Mutating a nanobody against a methyltransferase 10 domain-containing protein

The target was a methyltransferase 10 domain-containing protein from Deuterostomia.

Target sequence: MALSKSMHARNRYKDKPPDFAYLASKYPDFKQHIQINLNGRVSLNFKDPEAVRALTCTLLREDFGLSIDIPLERLIPTVPLRLNYIHWVEDLIGHQDSDKTTLRRGIDIGTGASCIYPLLGATLNGWYFLATEVDDMCFNYAKKNVEQNNLSDLIKVVKVPQKTLLMDALKEESEIVYDFCMCNPPFFANQLEAKISWPWYQDRKHKGKATDWAI

Starting nanobody, numbered sequentially along the chain: EVQLLESGGGEVQPGGSLRLSCAASGFTLKNKFMSWYRQAPGKQREWVSTIITEKFIRYAESVKGRFTISRDNAKNTLYLQMSSLRAEDTAVYYCAKRKPSDSSVESDVDVEYWGQGTLVTVKP

Predicted complex (target, then binder):
Amino acid sequence: MALSKSMHARNRYKDKPPDFAYLASKYPDFKQHIQINLNGRVSLNFKDPEAVRALTCTLLREDFGLSIDIPLERLIPTVPLRLNYIHWVEDLIGHQDSDKTTLRRGIDIGTGASCIYPLLGATLNGWYFLATEVDDMCFNYAKKNVEQNNLSDLIKVVKVPQKTLLMDALKEESEIVYDFCMCNPPFFANQLEAKISWPWYQDRKHKGKATDWAI
Amino acid sequence: EVQLLESGGGEVQPGGSLRLSCAASGFTLKNKFMSWYRQAPGKQREWVSTIITEKFIRYAESVKGRFTISRDNAKNTLYLQMSSLRAEDTAVYYCAKRKPSDSSVESDVDVEYWGQGTLVTVKP
Repeated sequence: MALSKSMHARNRYKDKPPDFAYLASKYPDFKQHIQINLNGRVSLNFKDPEAVRALTCTLLREDFGLSIDIPLERLIPTVPLRLNYIHWVEDLIGHQDSDKTTLRRGIDIGTGASCIYPLLGATLNGWYFLATEVDDMCFNYAKKNVEQNNLSDLIKVVKVPQKTLLMDALKEESEIVYDFCMCNPPFFANQLEAKISWPWYQDRKHKGKATDWAI
Repeated sequence: EVQLLESGGGEVQPGGSLRLSCAASGFTLKNKFMSWYRQAPGKQREWVSTIITEKFIRYAESVKGRFTISRDNAKNTLYLQMSSLRAEDTAVYYCAKRKPSDSSVESDVDVEYWGQGTLVTVKP
């Protein structure tokens, strides 16, 4: 199946790769990670975590106005894939009428250091999120990322013990009704998704396709 | 200290337009839960409009299509552009900052800070 057919029709990256030359001209932190070969072609080393992080942060800033920090010690999300899931959630819950005065409310279990699902959902749709995390480093980064984008009215990041999952977080908001829940599967290593994380960019110097994906 | 200072009120003919401003200080306005309310003489305060992000903007039915809420994050200022004004729009208009985590945008029980208000009078 062609990758563009598996991407949501509203996904802005469907058949529309980012203009790396333009992004490098605008973002010095991204420029240091691009390679320009003798033909003037622009490439990125998708096996270098620092380069992938720079691409993720640059896309979030350029296309969504979001400024985030992500530690190299944790998962670096890919923007096209994560945006794809947001668009599918939009379809599952339906568009909110402009007459409705209550917020759409979601739970993001294990939000990660980036907090990318709440940040995208709040930015694109005005969704409210309870975002949970068990890991101290991820929790601290997620909280910082929410605050530096001034989204703390829409996104509440809560540290939860692994053995109590959602119970403590829900005690503070026990009368709130949630419309949807997002969470990763209980097991990792979706290798198909790793192979297609940056599908419209390939190293033209090699016959093979090499895109590393980290959970 | 959080302060909200409304301005732009005044007298206007029916069908006219006014732009209300609310200068915010003591916090960054961007992505904050901000509302306009109004209170006509002898009536209860009523909700007019709420903005949280550019993707969550809501209006009371009585003003929909005529009023536009917006903000300028660089100036830290909230606006209410009012057009096609009617006698029924005569009221004191209040800028309000709401508490985080509130699920309803209409209720004023969760308002943290109120402005002093600015009077809008639409002549008969």

All structures and binding outcomes here were computed, and none was checked by experiment.

The first variant combined F33N in CDR1, F56T in CDR2 and S101M in CDR3. Basically, these mutations pushed predicted binding far downward. Originally, F33 had rested against target D153 and F56 against target T102 and L103, while the S101 backbone hydrogen-bonded to target R105. The variant could not be placed reliably on the target. Losing aromatic packing was a plausible cause, though no mutation was isolated. The starting nanobody remained the working design.

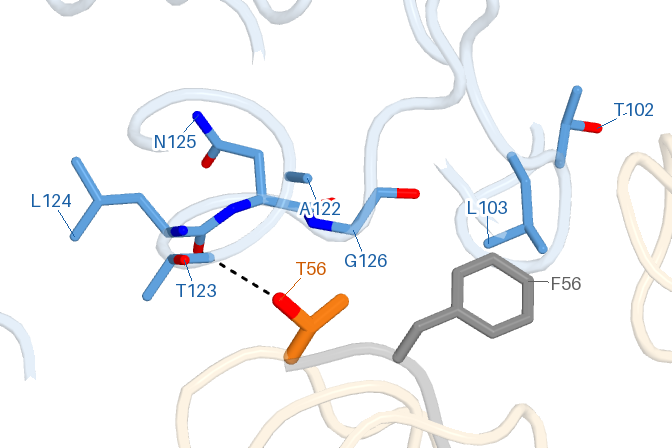
Binder F56T near target T102, L103 and A122 to G126, with the old side chain gray, the new one orange and target residues blue. These views use one predicted model apiece and draw its polar contacts as dashes; the discussion ignores those that don't recur across predictions.

Carrying N31H in CDR1, the modelled complex appeared far less stable than with the working design. The asparagine had hydrogen-bonded to the backbone of target N149 and lain against L151. With histidine, no dependable binding arrangement emerged, suggesting that the larger ring was hard to accommodate in this setting. N31 was kept.

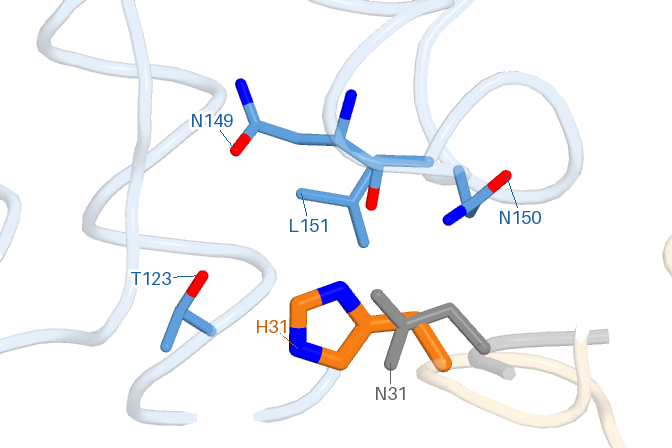
Binder N31H beside target N149, N150 and L151.

With the working design as the baseline, T28Y and K32H in CDR1 plus S101W in CDR3 lowered predicted affinity sharply. T28 had contacted target N150, K32 had formed a hydrogen bond to target S152 and a salt bridge with D153, and the S101 backbone had engaged target R105. The variant had no trustworthy pose and was dropped. Added bulk or the loss of lysine's charge could have been responsible.

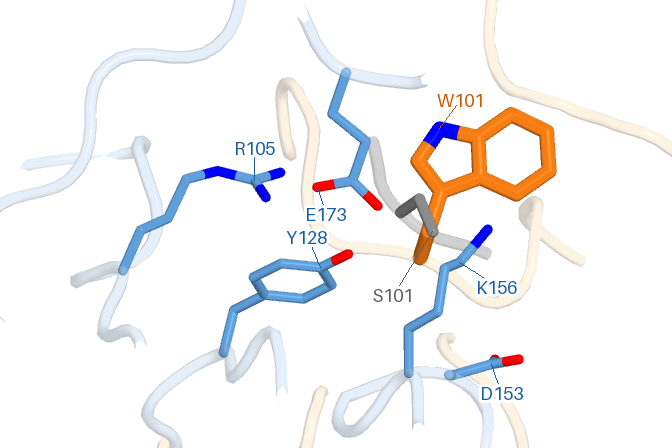
Binder S101W, overlaid on the earlier pose, near target R105, Y128 and D153.

L29H in the binder's CDR1 was expected to leave affinity roughly intact. Leucine and histidine each only grazed target N150, so this side chain probably contributed little to the interface. The working design kept L29.

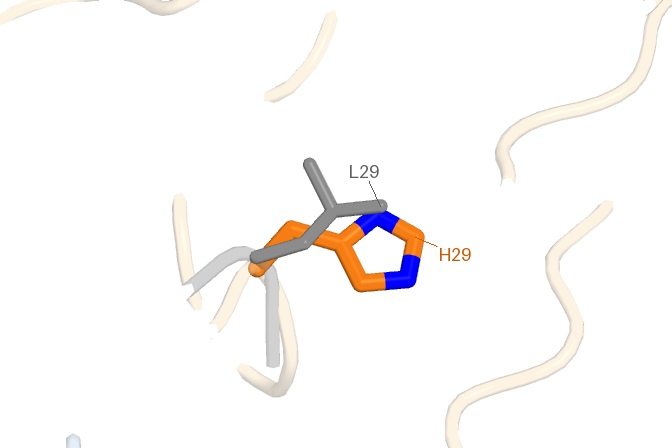
Binder L29H, with no target residue close enough to be drawn.

Basically, N31I in CDR1 with S103M and V105H in CDR3 drove computed binding steeply downward, and the variant was set aside. Isoleucine could not replace the side-chain hydrogen bond from N31 to target N149, and histidine put a polar ring where V105 had leaned on target T101. S103 had scarcely reached target R105. Without a credible model of the complex, the cause stayed uncertain.

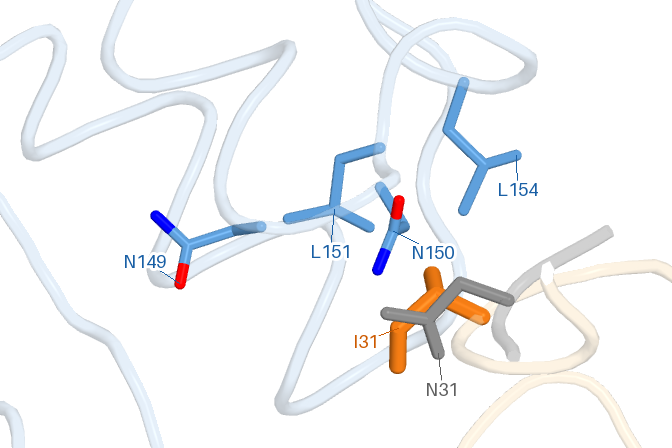
Binder N31I with target N149, N150, L151 and L154.

Carrying E106H in CDR3, the predicted complex appeared about as stable as before. Histidine still lay against target T101 but lacked glutamate's hydrogen bond to it. Among the changes elsewhere, binder T53 gained a hydrogen bond to the backbone of target T123, while binder R58 lost its bond to target Q96. Gains and losses may have cancelled. The mutation was not carried forward.

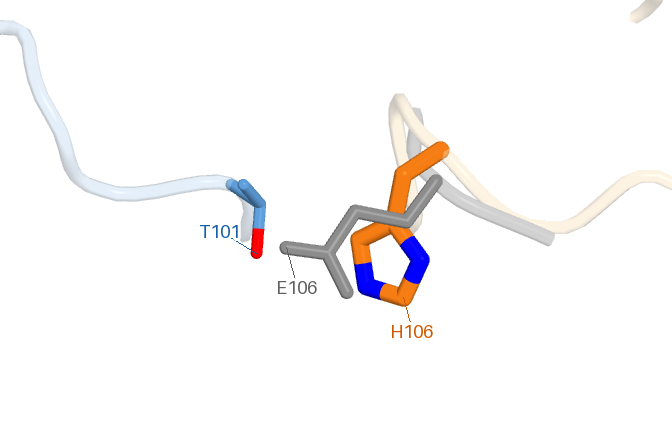
Binder E106H beside target T101, with the old binder overlaid on the new pose.

Relative to the working design, R58E in CDR2 greatly lowered modelled affinity. Arginine had hydrogen-bonded to target Q96 and to the backbones of S98 and K100, whereas the glutamate variant found no convincing pose. That stretch of the target also holds D97 and D99, so repulsion between negative charges was a reasonable inference. The variant was discarded.

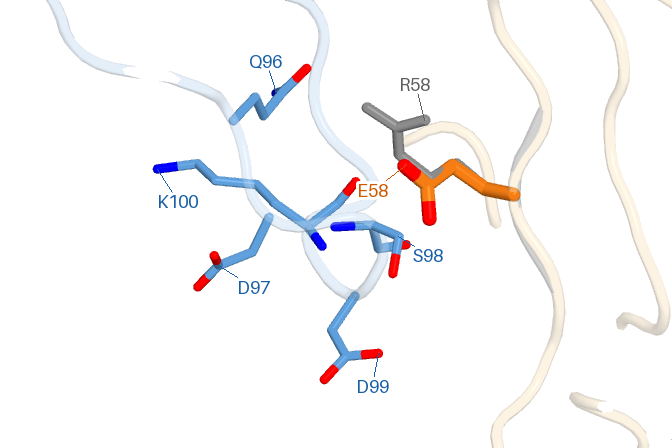
Binder R58E, overlaid on the earlier pose, alongside target Q96 to K100.

R58I in CDR2, with S104R and V105L in CDR3, was expected to raise affinity by a large margin. The binder shifted on the target, and I58 settled against target T101 in place of arginine's polar contacts. Where S104 had only brushed target T101, R104 hydrogen-bonded to it and formed a salt bridge with D99. L105 kept valine's packing and backbone-to-backbone hydrogen bond with target T101, and its longer side chain also reached L103.

In the new pose, binder K30 and T53 gained hydrogen bonds to the backbones of target G65 and T123, respectively, and binder F33 met target Y128 while losing its backbone bond to D153. Binder W47 parted from target T101, and binder I52 from target L154. Complementary charge and extra nonpolar contact may both have helped, but no single mutation could be credited. Arginine at 58 was evidently dispensable in this combination. The variant became the working design.

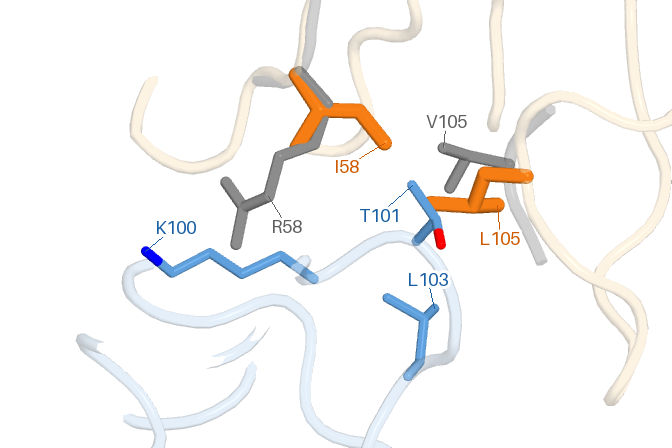
Binder R58I and V105L near target K100, T101 and L103, with the old binder overlaid on the new pose.

Basically, K55F in CDR2 pushed predicted binding upward. Lysine had hydrogen-bonded to the backbone of target D63 and lain along T123 and L124, but its positive charge sat close to target R12. Phenylalanine gave up the hydrogen bond, kept the packing and added contact with target F64. Relieving the repulsion while covering a largely nonpolar patch probably outweighed the lost bond. K55F joined the working design.

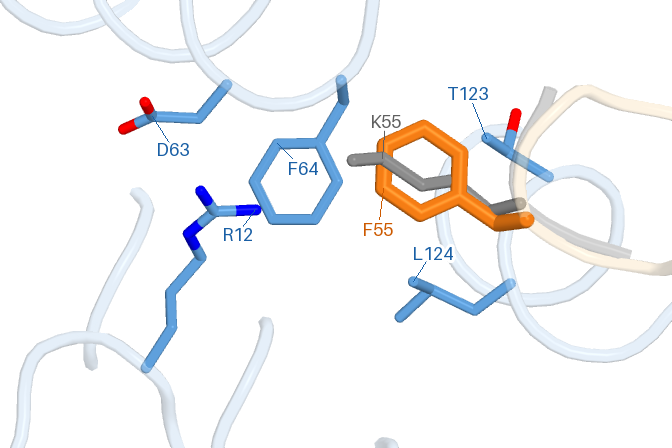
Binder K55F among target R12, D63, F64, T123 and L124.

Carrying N31L in CDR1 with R104Q and L105S in CDR3, the computed complex appeared much less stable than with the working design. The mutations removed the amide that bonded to target N149, the charge that paired with target D99 and the leucine that covered target T101 and L103. Any of these losses could have mattered, and no reliable structure was available to inspect. None of the mutations was kept.

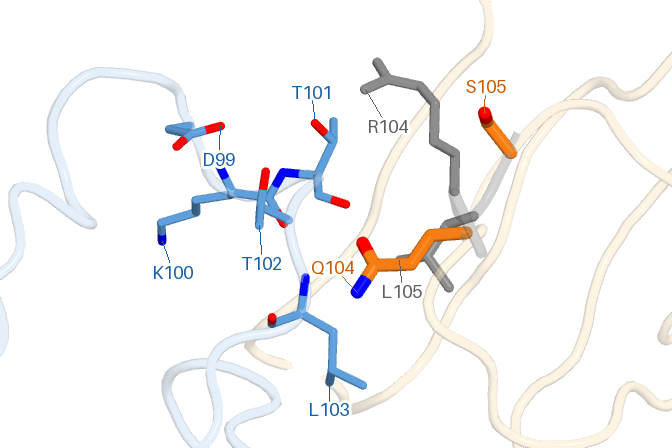
Binder R104Q and L105S along target D99 to L103.

Against the same baseline, I52H in CDR2 lowered predicted affinity severely. Isoleucine had sat against target L103, whereas histidine touched L154 and hydrogen-bonded to the backbone of target A122. Meanwhile, binder F56 lost contact with target L103, and binder F33 and P100 came away from target Y128, with P100 gaining L154. The new hydrogen bond apparently could not repay the disturbance to this hydrophobic cluster. I52 stayed.

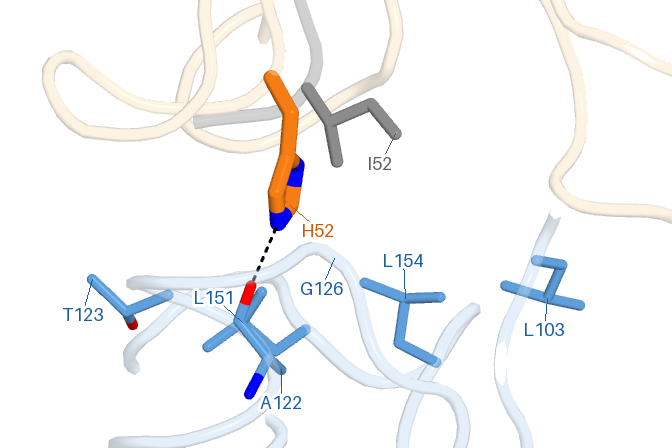
Binder I52H near target L103, A122 and L154.

N31F and K32T in CDR1, with T53Y in CDR2, were expected to lower affinity greatly. Aromatic rings replaced the small side chains that had hydrogen-bonded to the backbones of target N149 and T123, and threonine could not supply the salt bridge to target D153. The binder's placement became uncertain, perhaps through both crowding and lost polar contacts. The working design was unchanged.

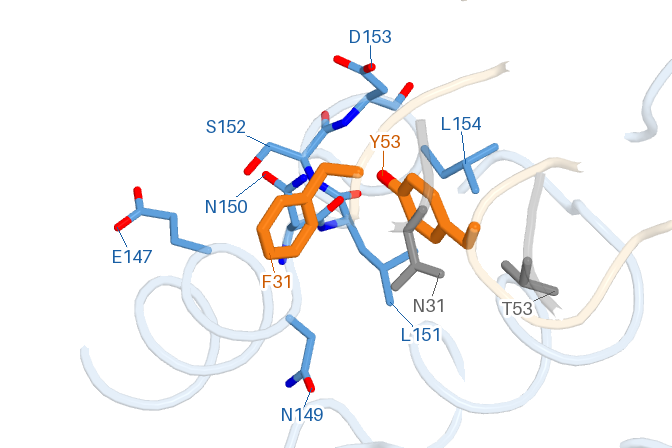
Binder T53Y and N31F, overlaid on the earlier pose, with target E147 and N149 to L154.

Basically, I52Y and F55Y in CDR2 with S103G in CDR3 sent modelled binding far downward. Y52 lay against target L151 and L154 instead of L103. Y55 kept phenylalanine's partners and added target D63, while position 103 stayed peripheral. Despite gains that included a salt bridge from binder K64 to target D97, binder T28 and K30 lost hydrogen bonds to target N150 and G65, and binder F33 left target Y128. The resemblance to I52H made position 52 the likeliest cause, though I52Y was not tested alone. The variant was dropped.

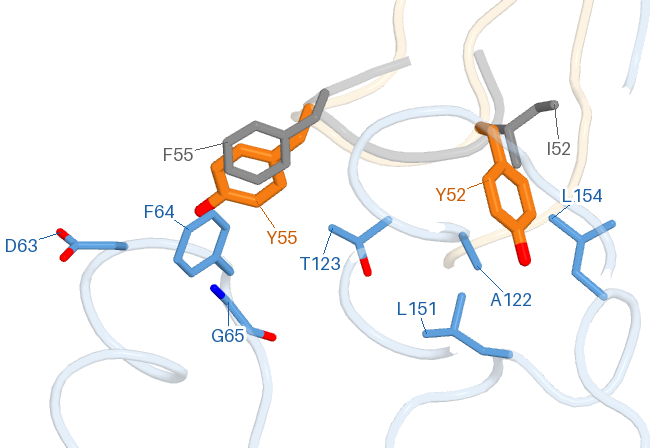
Binder F55Y and I52Y with target D63, F64, T123, L151 and L154.

Carrying K30N in CDR1 with T53L and I58Q in CDR2, the predicted complex appeared far less stable than with the working design. K30 and T53 had hydrogen-bonded to the backbones of target G65 and T123, and I58 had rested on target T101. Asparagine has less reach than lysine, leucine lacks a hydroxyl, and glutamine is polar, so each could have weakened a contact. No pose was secure enough to tell, and the variant was not kept.

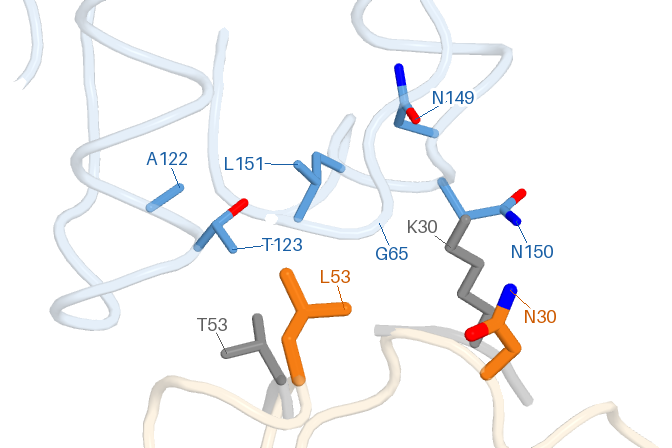
Binder T53L and K30N near target G65, T123 and N150.

With the working design as the baseline, K32L in CDR1 plus T53L and I58S in CDR2 cut computed affinity heavily. The mutations took away the charge facing target D153, the hydroxyl facing target T123 and much of the side chain against target T101. Again the binding geometry was unresolved, and the variant was discarded. Sharing T53L with the previous variant cast suspicion on that mutation without isolating it.

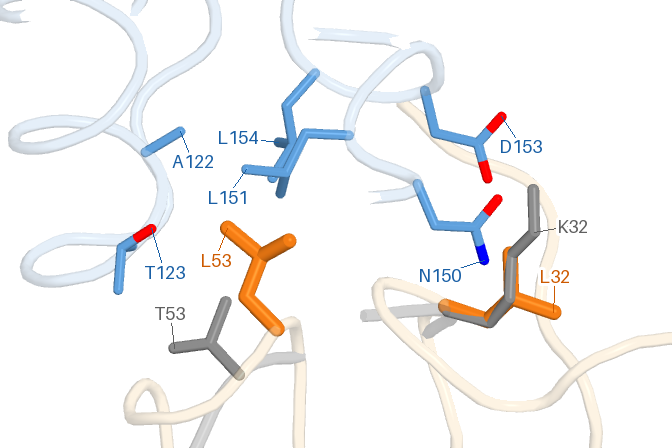
Binder T53L and K32L, overlaid on the earlier pose, near target T123, L151 and D153.

N31H and K32N in CDR1, with F56Y in CDR2, were expected to lower affinity. Here H31 kept the hydrogen bond to target N149 and touched N150 and L151, so histidine could fit in this background. Y56 retained phenylalanine's packing and added a hydrogen bond to the backbone of target K100. However, N32 hardly reached target D153, and binder F33 lost contact with target Y128. The missing salt bridge was a plausible main cost, though unproven. The working design stood.

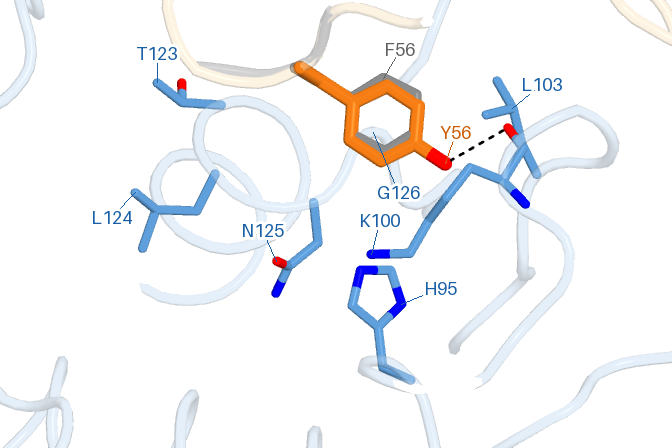
Binder F56Y among target K100, L103, N125 and G126.

The best design overall carried K55F, R58I, S104R and V105L. It was predicted to bind far better than the starting nanobody, with a confidently modelled interface.

Final sequence: EVQLLESGGGEVQPGGSLRLSCAASGFTLKNKFMSWYRQAPGKQREWVSTIITEFFIIYAESVKGRFTISRDNAKNTLYLQMSSLRAEDTAVYYCAKRKPSDSRLESDVDVEYWGQGTLVTVKP

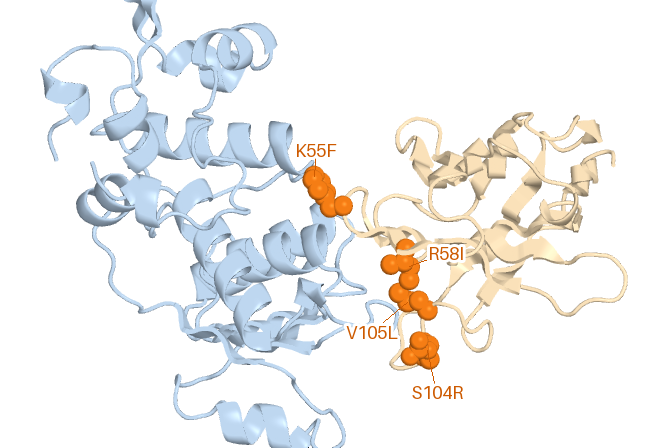
The whole final complex, with the target pale blue, the binder pale orange and side chains that differ from the start as orange spheres.

Overall, the predictions favored a hydrophobic centre on the binder. F33 lay against target L103, Y128 and L154, while I52, F56 and L105 also gathered around target L103, and P100 covered target Y128 and D153. At binder position 55, an uncharged aromatic ring suited target F64, T123 and L124, and this was the only gain traced to a single mutation. Along the target's D99 to L103 loop, the predictions favored aliphatic side chains at binder positions 58 and 105 together with arginine at 104.

Around that centre, the favored design kept polar anchors: a small amide at 31 for the backbone of target N149, a hydroxyl at 53 for that of T123, a positive charge at 32 for D153 and a negative one at 102 for R105. Binder T28 and K30 held target N150 through their backbones. Of these anchors, only position 31 was mutated alone, and 102 was never varied. Binder positions 29 and 106 tolerated histidine without benefit.

The predictions argued against polar rings at binder position 52, an acid at 58 and lysine at 55 near target R12. Less directly, they also disfavored bulky or nonpolar replacements at 31 and 53 and losing the charge at 32. A new hydrogen bond did not improve predicted binding where the surrounding packing was lost.